# Nanobody substitutions at the interface with a Nitrosomonas integrase DNA-binding domain-containing protein

The target is an integrase DNA-binding domain-containing protein from Nitrosomonas, possibly a single domain of it.

Target sequence: MLTDITVRQAKAKIQPYKISDSSGLYLLVKTTGKYWRMDYRFVGKRKTLTIGVYPAASLINARKKRDQARELLLKDIDPSLFTPP

Starting nanobody, numbered sequentially along the chain: QVQLQESGGGLVQAGGSLRLSCAASGSTDSIRLTGWYRQAPGKQRELLASIIFNGKTRYADSVKDRFTISRDNAKNTVYLQINSLKPEDTAVYYCNSLAYDADYLYAEYWGQGTQVTVSS

Predicted structure:
Amino acid sequence: MLTDITVRQAKAKIQPYKISDSSGLYLLVKTTGKYWRMDYRFVGKRKTLTIGVYPAASLINARKKRDQARELLLKDIDPSLFTPP
Amino acid sequence: QVQLQESGGGLVQAGGSLRLSCAASGSTDSIRLTGWYRQAPGKQRELLASIIFNGKTRYADSVKDRFTISRDNAKNTVYLQINSLKPEDTAVYYCNSLAYDADYLYAEYWGQGTQVTVSS
């Protein structure tokens, strides 16, 4: 589980790395920034949803969007329909 | 904001057909998925059919051989053709659209519903 402190203080390393929250949500830490992603499956394929960029997208906002995406998945709707290109 | 207006309901004899219309207005470019639902008294609202922005359709097994969903982009209207109607199809039919939203992954909009009554 992530905290606001962990997200804020996460520092880039030589290689990009992930810090997991829950239910497929994680923070991807790169030299270019910190990015919210969600891994999920749809119709047998593994997919990654782009959720947003920290700090414009906060931990709370990323979790809200993760939860909405999980609700769509329960309805057999691909949440990627609603992400920007 | 999106507004949805259903029409085309009414009283019909068993075996008959109706075409329901869902006209969308407002920020219609944001709509990604439109679905038709129905709710009979004392029952849960059920999804019947949906169509996404690229035209792909899906149907509930219970209606896939009798109902057809379609879209006219020029009119911003989604249709539900409901054929071979039975008394158990009597319900209020609702359209629902899911639209892209920057603050919340999507926004959900409902129409007011249109009554379909099938007499024997």
């Amino acid at each position: 589980m992530l905290t606001d402190i962990t997200v804020r203080q996460a520092k880039a390393k030589i290689q990009p790395y992930k810090i997991s929250d829950s239910s497929g949500l994680y923070l991807l830490v790169k030299t270019t920034g910190k990015y919210w992603r969600m891994d999920y499956r749809f119709v047998g394929k593994r997919k990654t949803l782009t959720i947003g960029v920290y700090p414009a997208a906060s931990l709370i906002n990323a979790r809200k969007k993760r939860d909405q995406a999980r609700e769509l998945l329960l309805k057999d709707i691909d949440p990627s329909l609603f992400t920007p290109p | 904001q999106v507004q949805l207006q259903e029409s085309g309901g009414g009283l019909v004899q068993a075996g008959g057909s109706l075409r329901l219309s869902c006209a969308a207005s407002g920020s219609t470019d944001s709509i990604r998925l439109t679905g038709w639902y129905r709710q009979a008294p004392g029952k849960q609202r059920e999804l019947l059919a949906s169509i996404i922005f690229n035209g792909k359709t899906r149907y509930a097994d219970s209606v896939k051989d009798r109902f057809t969903i379609s879209r006219d982009n020029a009119k911003n209207t989604v249709y539900l053709q409901i054929n071979s109607l039975k008394p158990e199809d009597t319900a209020v039919y609702y359209c629902n659209s899911l639209a892209y939203d920057a603050d919340y992954l999507y926004a959900e909009y409902w129409g007011q519903g249109t009554q379909v009554t099938v007499s024997s």

All structures are computed, and each gain, loss or retention of binding is a prediction rather than a measurement.

## CDR3 along the target helix, and the CDR2 edge

Y104G removes the CDR3 side chain that rests against target Lys64. Predicted affinity is essentially unchanged, and the starting design remains the parent sequence. Gly104 only grazes target Lys65 and Gln68, and the pose shifts. Binder Leu33 gains contact with target Phe82, while binder Tyr37 and Leu47 reach target Lys75. In exchange, binder Leu98, Tyr100 and Leu105 lose their links to target Phe82, Pro84 and Gln68, respectively. The tyrosine appears dispensable, although these gains and losses may simply cancel.

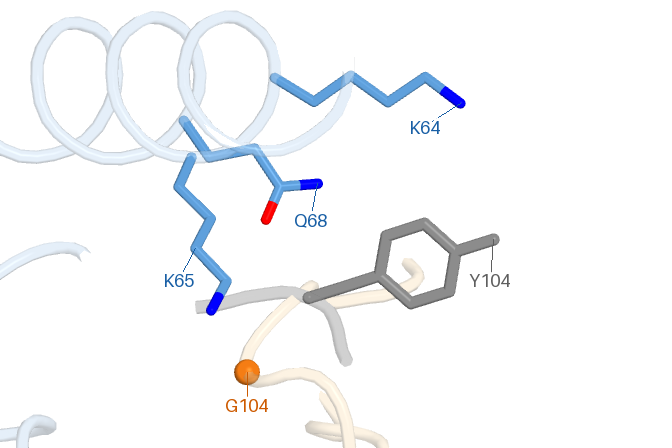
Y104G is shown with target Lys64, Lys65 and Gln68, the old side chain in gray, the new one in orange and the target's residues in blue. In every panel, a dashed line is a polar contact in that particular model; the description keeps to bonds found in a majority of the models.

L105F replaces a leucine that packs against target Gln68, Ala69 and Phe82 and hydrogen-bonds to Gln68 through its backbone. The mutant is expected to be a weaker binder and is set aside. Phe105 extends to target Leu72 and Pro79 as well, but the hydrogen bond is gone. The rigid ring may be too bulky to sit here without displacing the loop.

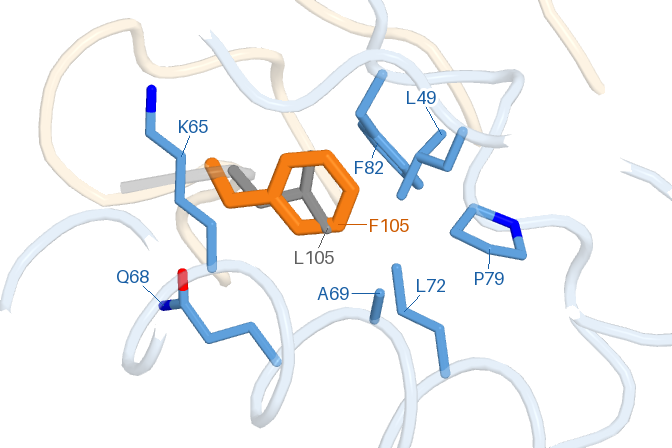
L105F is shown with surrounding target residues, including Gln68, Ala69, Leu72, Pro79 and Phe82.

D103S removes a negative charge from a CDR3 position that only brushes target Lys65. The score does not separate this mutant from the parent sequence, which stays in place. Ser103 is just as peripheral, and binder Tyr100 loses contact with target Phe82 at no evident cost. The aspartate probably gains little from the nearby lysine.

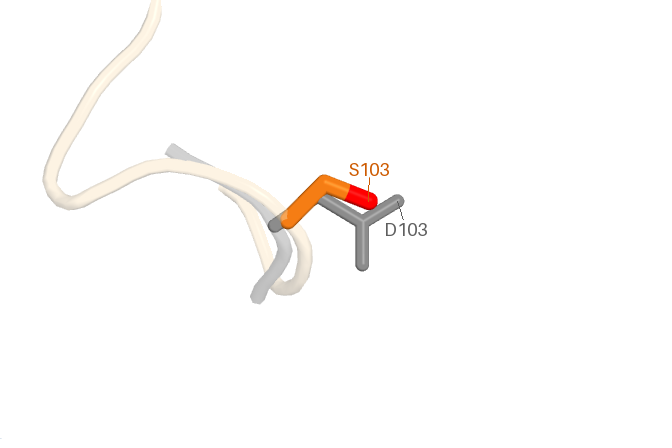
D103S is shown with no target residue close enough to be drawn.

In CDR2, F53Y adds a hydroxyl to a ring lying against target Leu81. Binding is predicted to stay about the same, so Phe53 is retained. Tyr53 makes the same contact, and its hydroxyl finds no hydrogen-bond partner on the target.

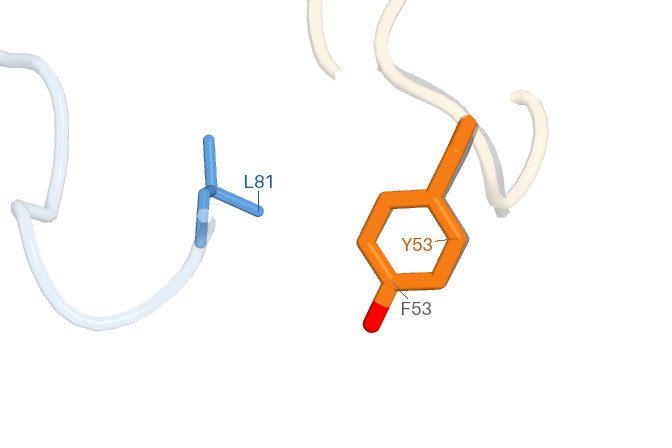
F53Y is shown with target Leu81.

## CDR3 around target Leu72 and Phe82

Y106I puts a branched aliphatic side chain in place of the ring that contacts target Leu72 and Phe82. Predicted affinity falls sharply, and the substitution is dropped. Ile106 still touches both residues and adds packing and a backbone hydrogen bond with target Gln68. However, binder Tyr100 leaves target Phe82 and Pro84, and binder Tyr104 leaves target Lys64. Hydrophobicity alone seems insufficient, perhaps because a flat ring helps seat the rest of the loop.

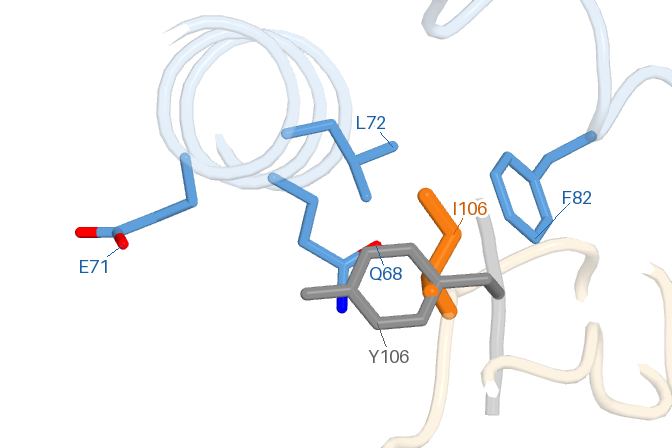
Y106I is shown with target Gln68, Glu71, Leu72 and Phe82.

Y106Q exchanges the same ring, with its contacts to target Leu72 and Phe82, for a flexible amide. This mutant is predicted to bind far worse, and the parent sequence keeps Tyr106. No reliable pose emerges, so new contacts cannot be assigned. Glutamine is plausibly a poor cover for two nonpolar side chains.

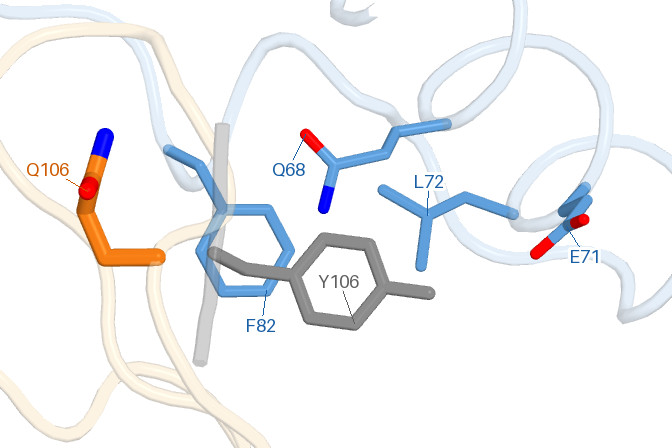
Y106Q, laid onto the pose of the parent sequence, is shown with target Gln68, Glu71, Leu72 and Phe82.

D103G deletes the side chain at the margin of target Lys65. Predicted affinity holds level, and the substitution is not adopted. Gly103 has the same marginal contact. Together with the serine result, this suggests that position 103 needs neither a charge nor a side chain.

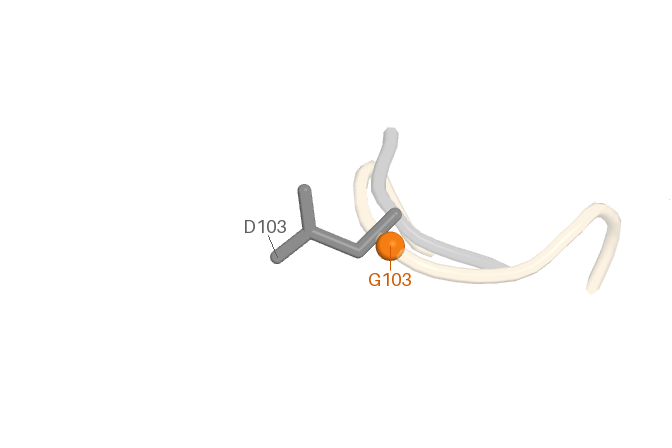
D103G is shown with no target residue near enough to appear.

L98R introduces a positive charge where the CDR3 leucine leans on target Phe82. The mutant is inferior by the score, so Leu98 stays. Arg98 still reaches Phe82 but brings its charge close to target Lys75. Binder Arg58 also loses its hydrogen bond to the backbone of target Asp76, and binder Tyr100 loses contact with Phe82. Repulsion from the lysine is a likely cause.

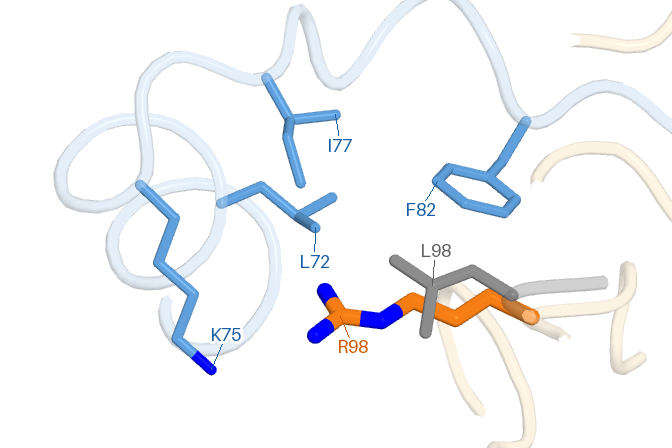
L98R is shown with target Leu72, Lys75, Ile77 and Phe82.

## CDR3 near target Lys65 and Gln68

Y104T places a small polar side chain where the tyrosine meets target Lys64. The mutant is expected to be a stronger binder and becomes the parent sequence. Thr104 makes only glancing contact with target Lys64, Lys65 and Gln68, so its own contacts do not explain the gain. Since glycine was neutral, removing bulk is unlikely to be the whole reason. Threonine's branched side chain may favor a suitable loop shape.

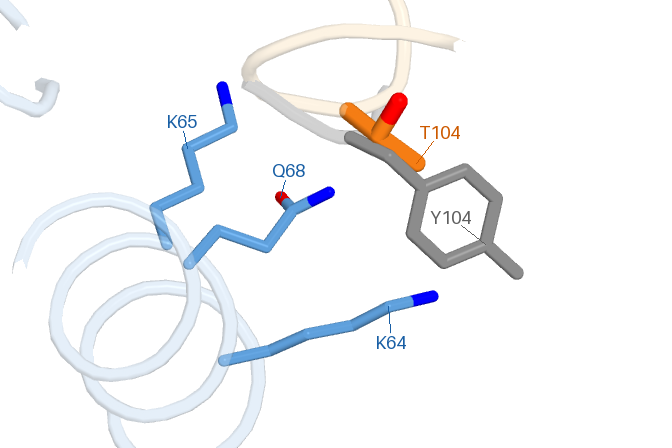
Y104T is shown with target Lys64, Lys65 and Gln68.

In the new parent sequence, Tyr106 packs against target Gln68, Leu72 and Phe82, with a backbone hydrogen bond to Gln68. Y106H substitutes a smaller, more polar ring. It is predicted to bind about as well and is not carried forward. His106 preserves the packing and hydrogen-bonds to Gln68, including its backbone. Binder Glu108 gains a salt bridge with target Lys75, while binder Leu105 loses its bond to Gln68. Set against isoleucine and glutamine, histidine points to the aromatic ring as the important feature.

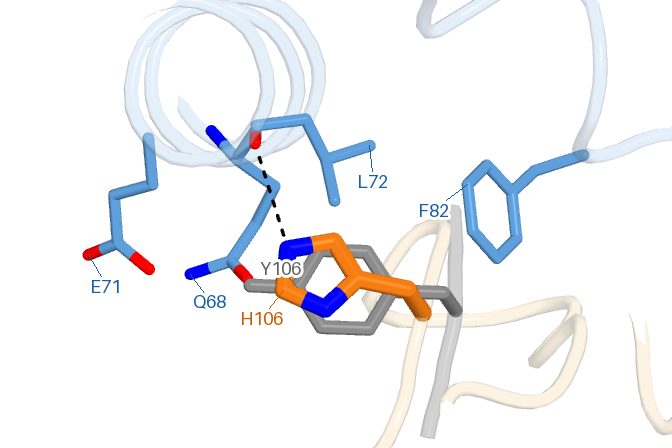
Y106H is shown with target Gln68, Glu71, Leu72 and Phe82.

A102E adds a negative charge at a residue that now scarcely touches target Lys65. Predicted affinity neither rises nor falls appreciably, and Ala102 remains. Glu102 forms no salt bridge with the lysine, probably because it sits too far out toward solvent.

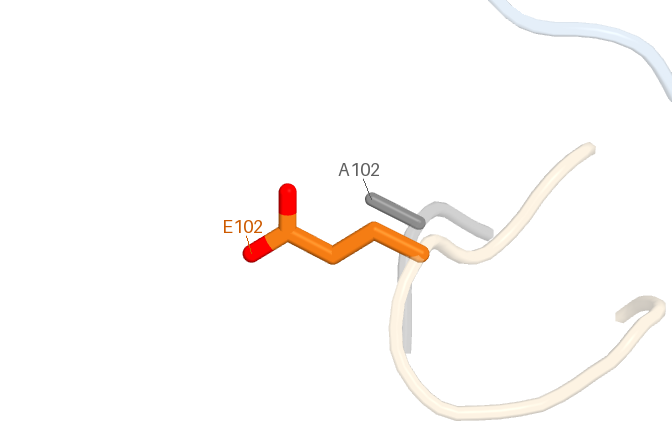
A102E is shown with no target residue within drawing distance.

## CDR1 and CDR2 at target Leu81

F53Y is tested again, now alongside Thr104, with Phe53 still resting on target Leu81. Once more the score is comparable, and the parent sequence is unchanged. Tyr53 keeps the Leu81 contact, so either ring appears to serve in both backgrounds.

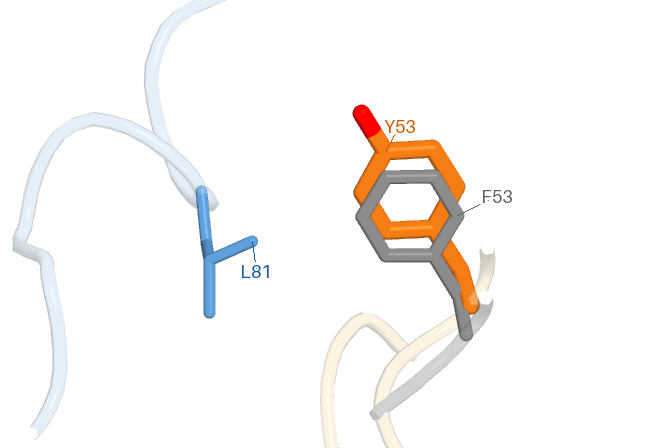
F53Y in the Thr104 background is shown with target Leu81.

R32Y replaces a CDR1 arginine that lies across target Leu81 and Phe82 and hydrogen-bonds to the Leu81 backbone. The mutant is expected to be a similar binder, and Arg32 is kept. Tyr32 contacts only Phe82, and binder Tyr100 withdraws from target Phe82, Thr83 and Pro84. Meanwhile, binder Tyr37 gains a hydrogen bond to target Lys75 and binder Thr104 settles against target Lys64. These gains may offset the losses, or the lost contacts may be worth little.

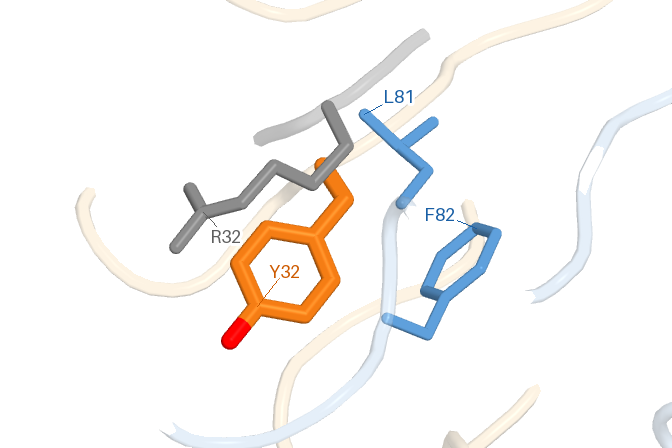
R32Y is shown with target Leu81 and Phe82.

## Contacts with target Gln68, Leu81 and Phe82

L105M puts an unbranched side chain in place of the leucine that touches target Gln68, Ala69 and Phe82 and bonds to Gln68 through its backbone. Predicted binding is about equal, leaving the parent sequence as it is. Met105 packs against target Lys65, Gln68 and Ala69, without the Phe82 contact or the hydrogen bond. Because methionine tolerates losing that bond, the penalty for phenylalanine more likely reflects its bulk or rigidity.

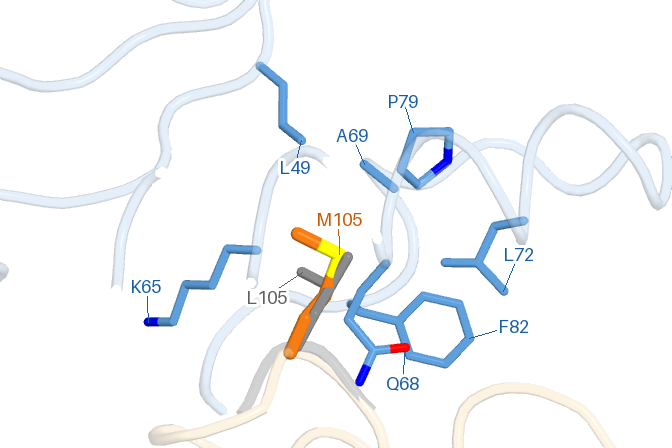
L105M is shown with nearby target residues, including Lys65, Gln68, Ala69 and Phe82.

Y106D substitutes a short acidic side chain for the ring spanning target Gln68, Leu72 and Phe82. The mutant is far inferior by the score and is discarded. Asp106 still touches Leu72 and Phe82 but loses Gln68, and binder Leu105 loses its backbone hydrogen bond to that residue. A carboxylate against nonpolar surface is probably costly, and the result again fits a preference for a ring.

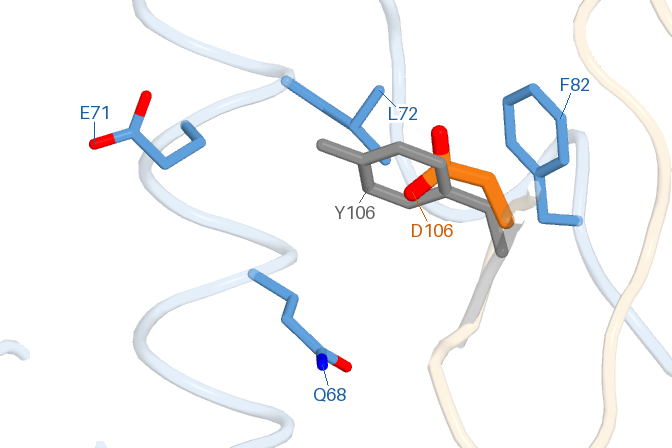
Y106D is shown with target Gln68, Glu71, Leu72 and Phe82.

I52V shortens by one carbon a CDR2 side chain that contacts target Leu81. Predicted affinity is preserved, and the parent sequence retains Ile52. Val52 still reaches Leu81, suggesting that the extra carbon contributes little.

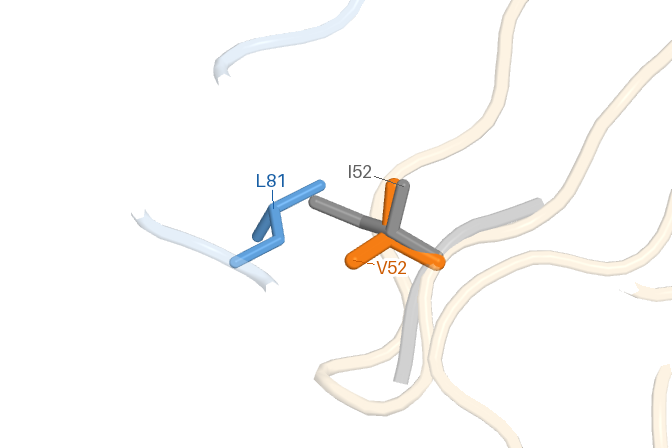
I52V is shown with target Leu81.

Y100R replaces the CDR3 ring lying along target Phe82, Thr83 and Pro84 with a long cationic side chain. This mutant is predicted to bind better and is adopted as the parent sequence. Arg100 keeps only the Phe82 contact. Further along the loop, binder Thr104 now packs against and hydrogen-bonds to target Gln68, and binder Leu105 gains contact with target Lys65. With no salt bridge formed, the benefit may be indirect, the flexible arginine letting CDR3 settle closer to the helix.

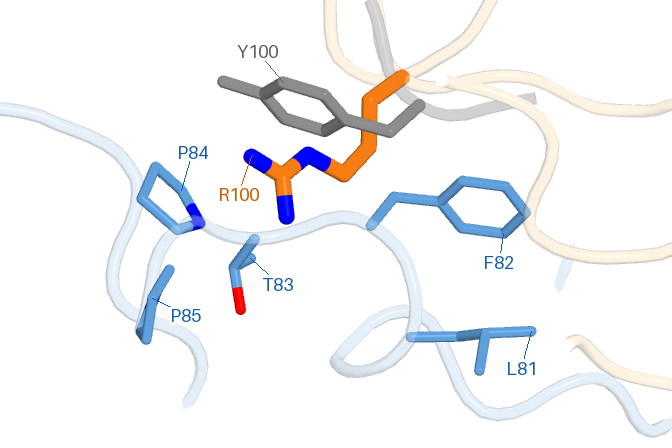
Y100R is shown with target Leu81, Phe82, Thr83, Pro84 and Pro85.

## What the target favors

The best design carries Y104T+Y100R. It is predicted to bind far better than the starting nanobody, and its interface is modelled with confidence.

Final sequence: QVQLQESGGGLVQAGGSLRLSCAASGSTDSIRLTGWYRQAPGKQRELLASIIFNGKTRYADSVKDRFTISRDNAKNTVYLQINSLKPEDTAVYYCNSLARDADTLYAEYWGQGTQVTVSS

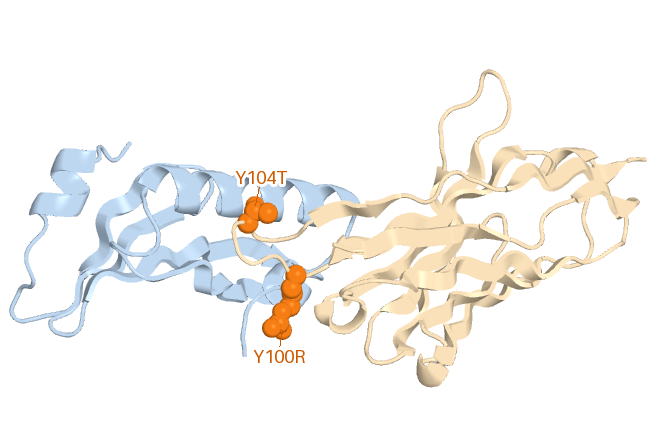
The final complex is shown with the target in pale blue, the binder in pale orange and the side chains that differ from the start as orange spheres.

The predictions favor a binder that surrounds target Phe82, here with Arg32, Leu98, Arg100, Leu105 and Tyr106, while binder residues 104 to 106 hydrogen-bond to target Gln68. Position 106 is the most sensitive of those tested and favors an aromatic ring, tyrosine or histidine, against target Leu72 and Phe82. Position 105 suits leucine or methionine. Threonine is preferred at 104 and, alongside it, arginine at 100.

Target Leu81 accepts isoleucine or valine at binder position 52 and either phenylalanine or tyrosine at 53. Binder position 32 tolerates arginine or tyrosine, and the substitutions tried at 102 and 103 matter little. Binder Leu33 against target Ile77 and binder Arg58 at the backbone of target Asp76 complete the interface but were not varied. The predictions argue against a nonaromatic residue at binder position 106, a bulky ring at 105, and a positive charge at 98, close to target Lys75.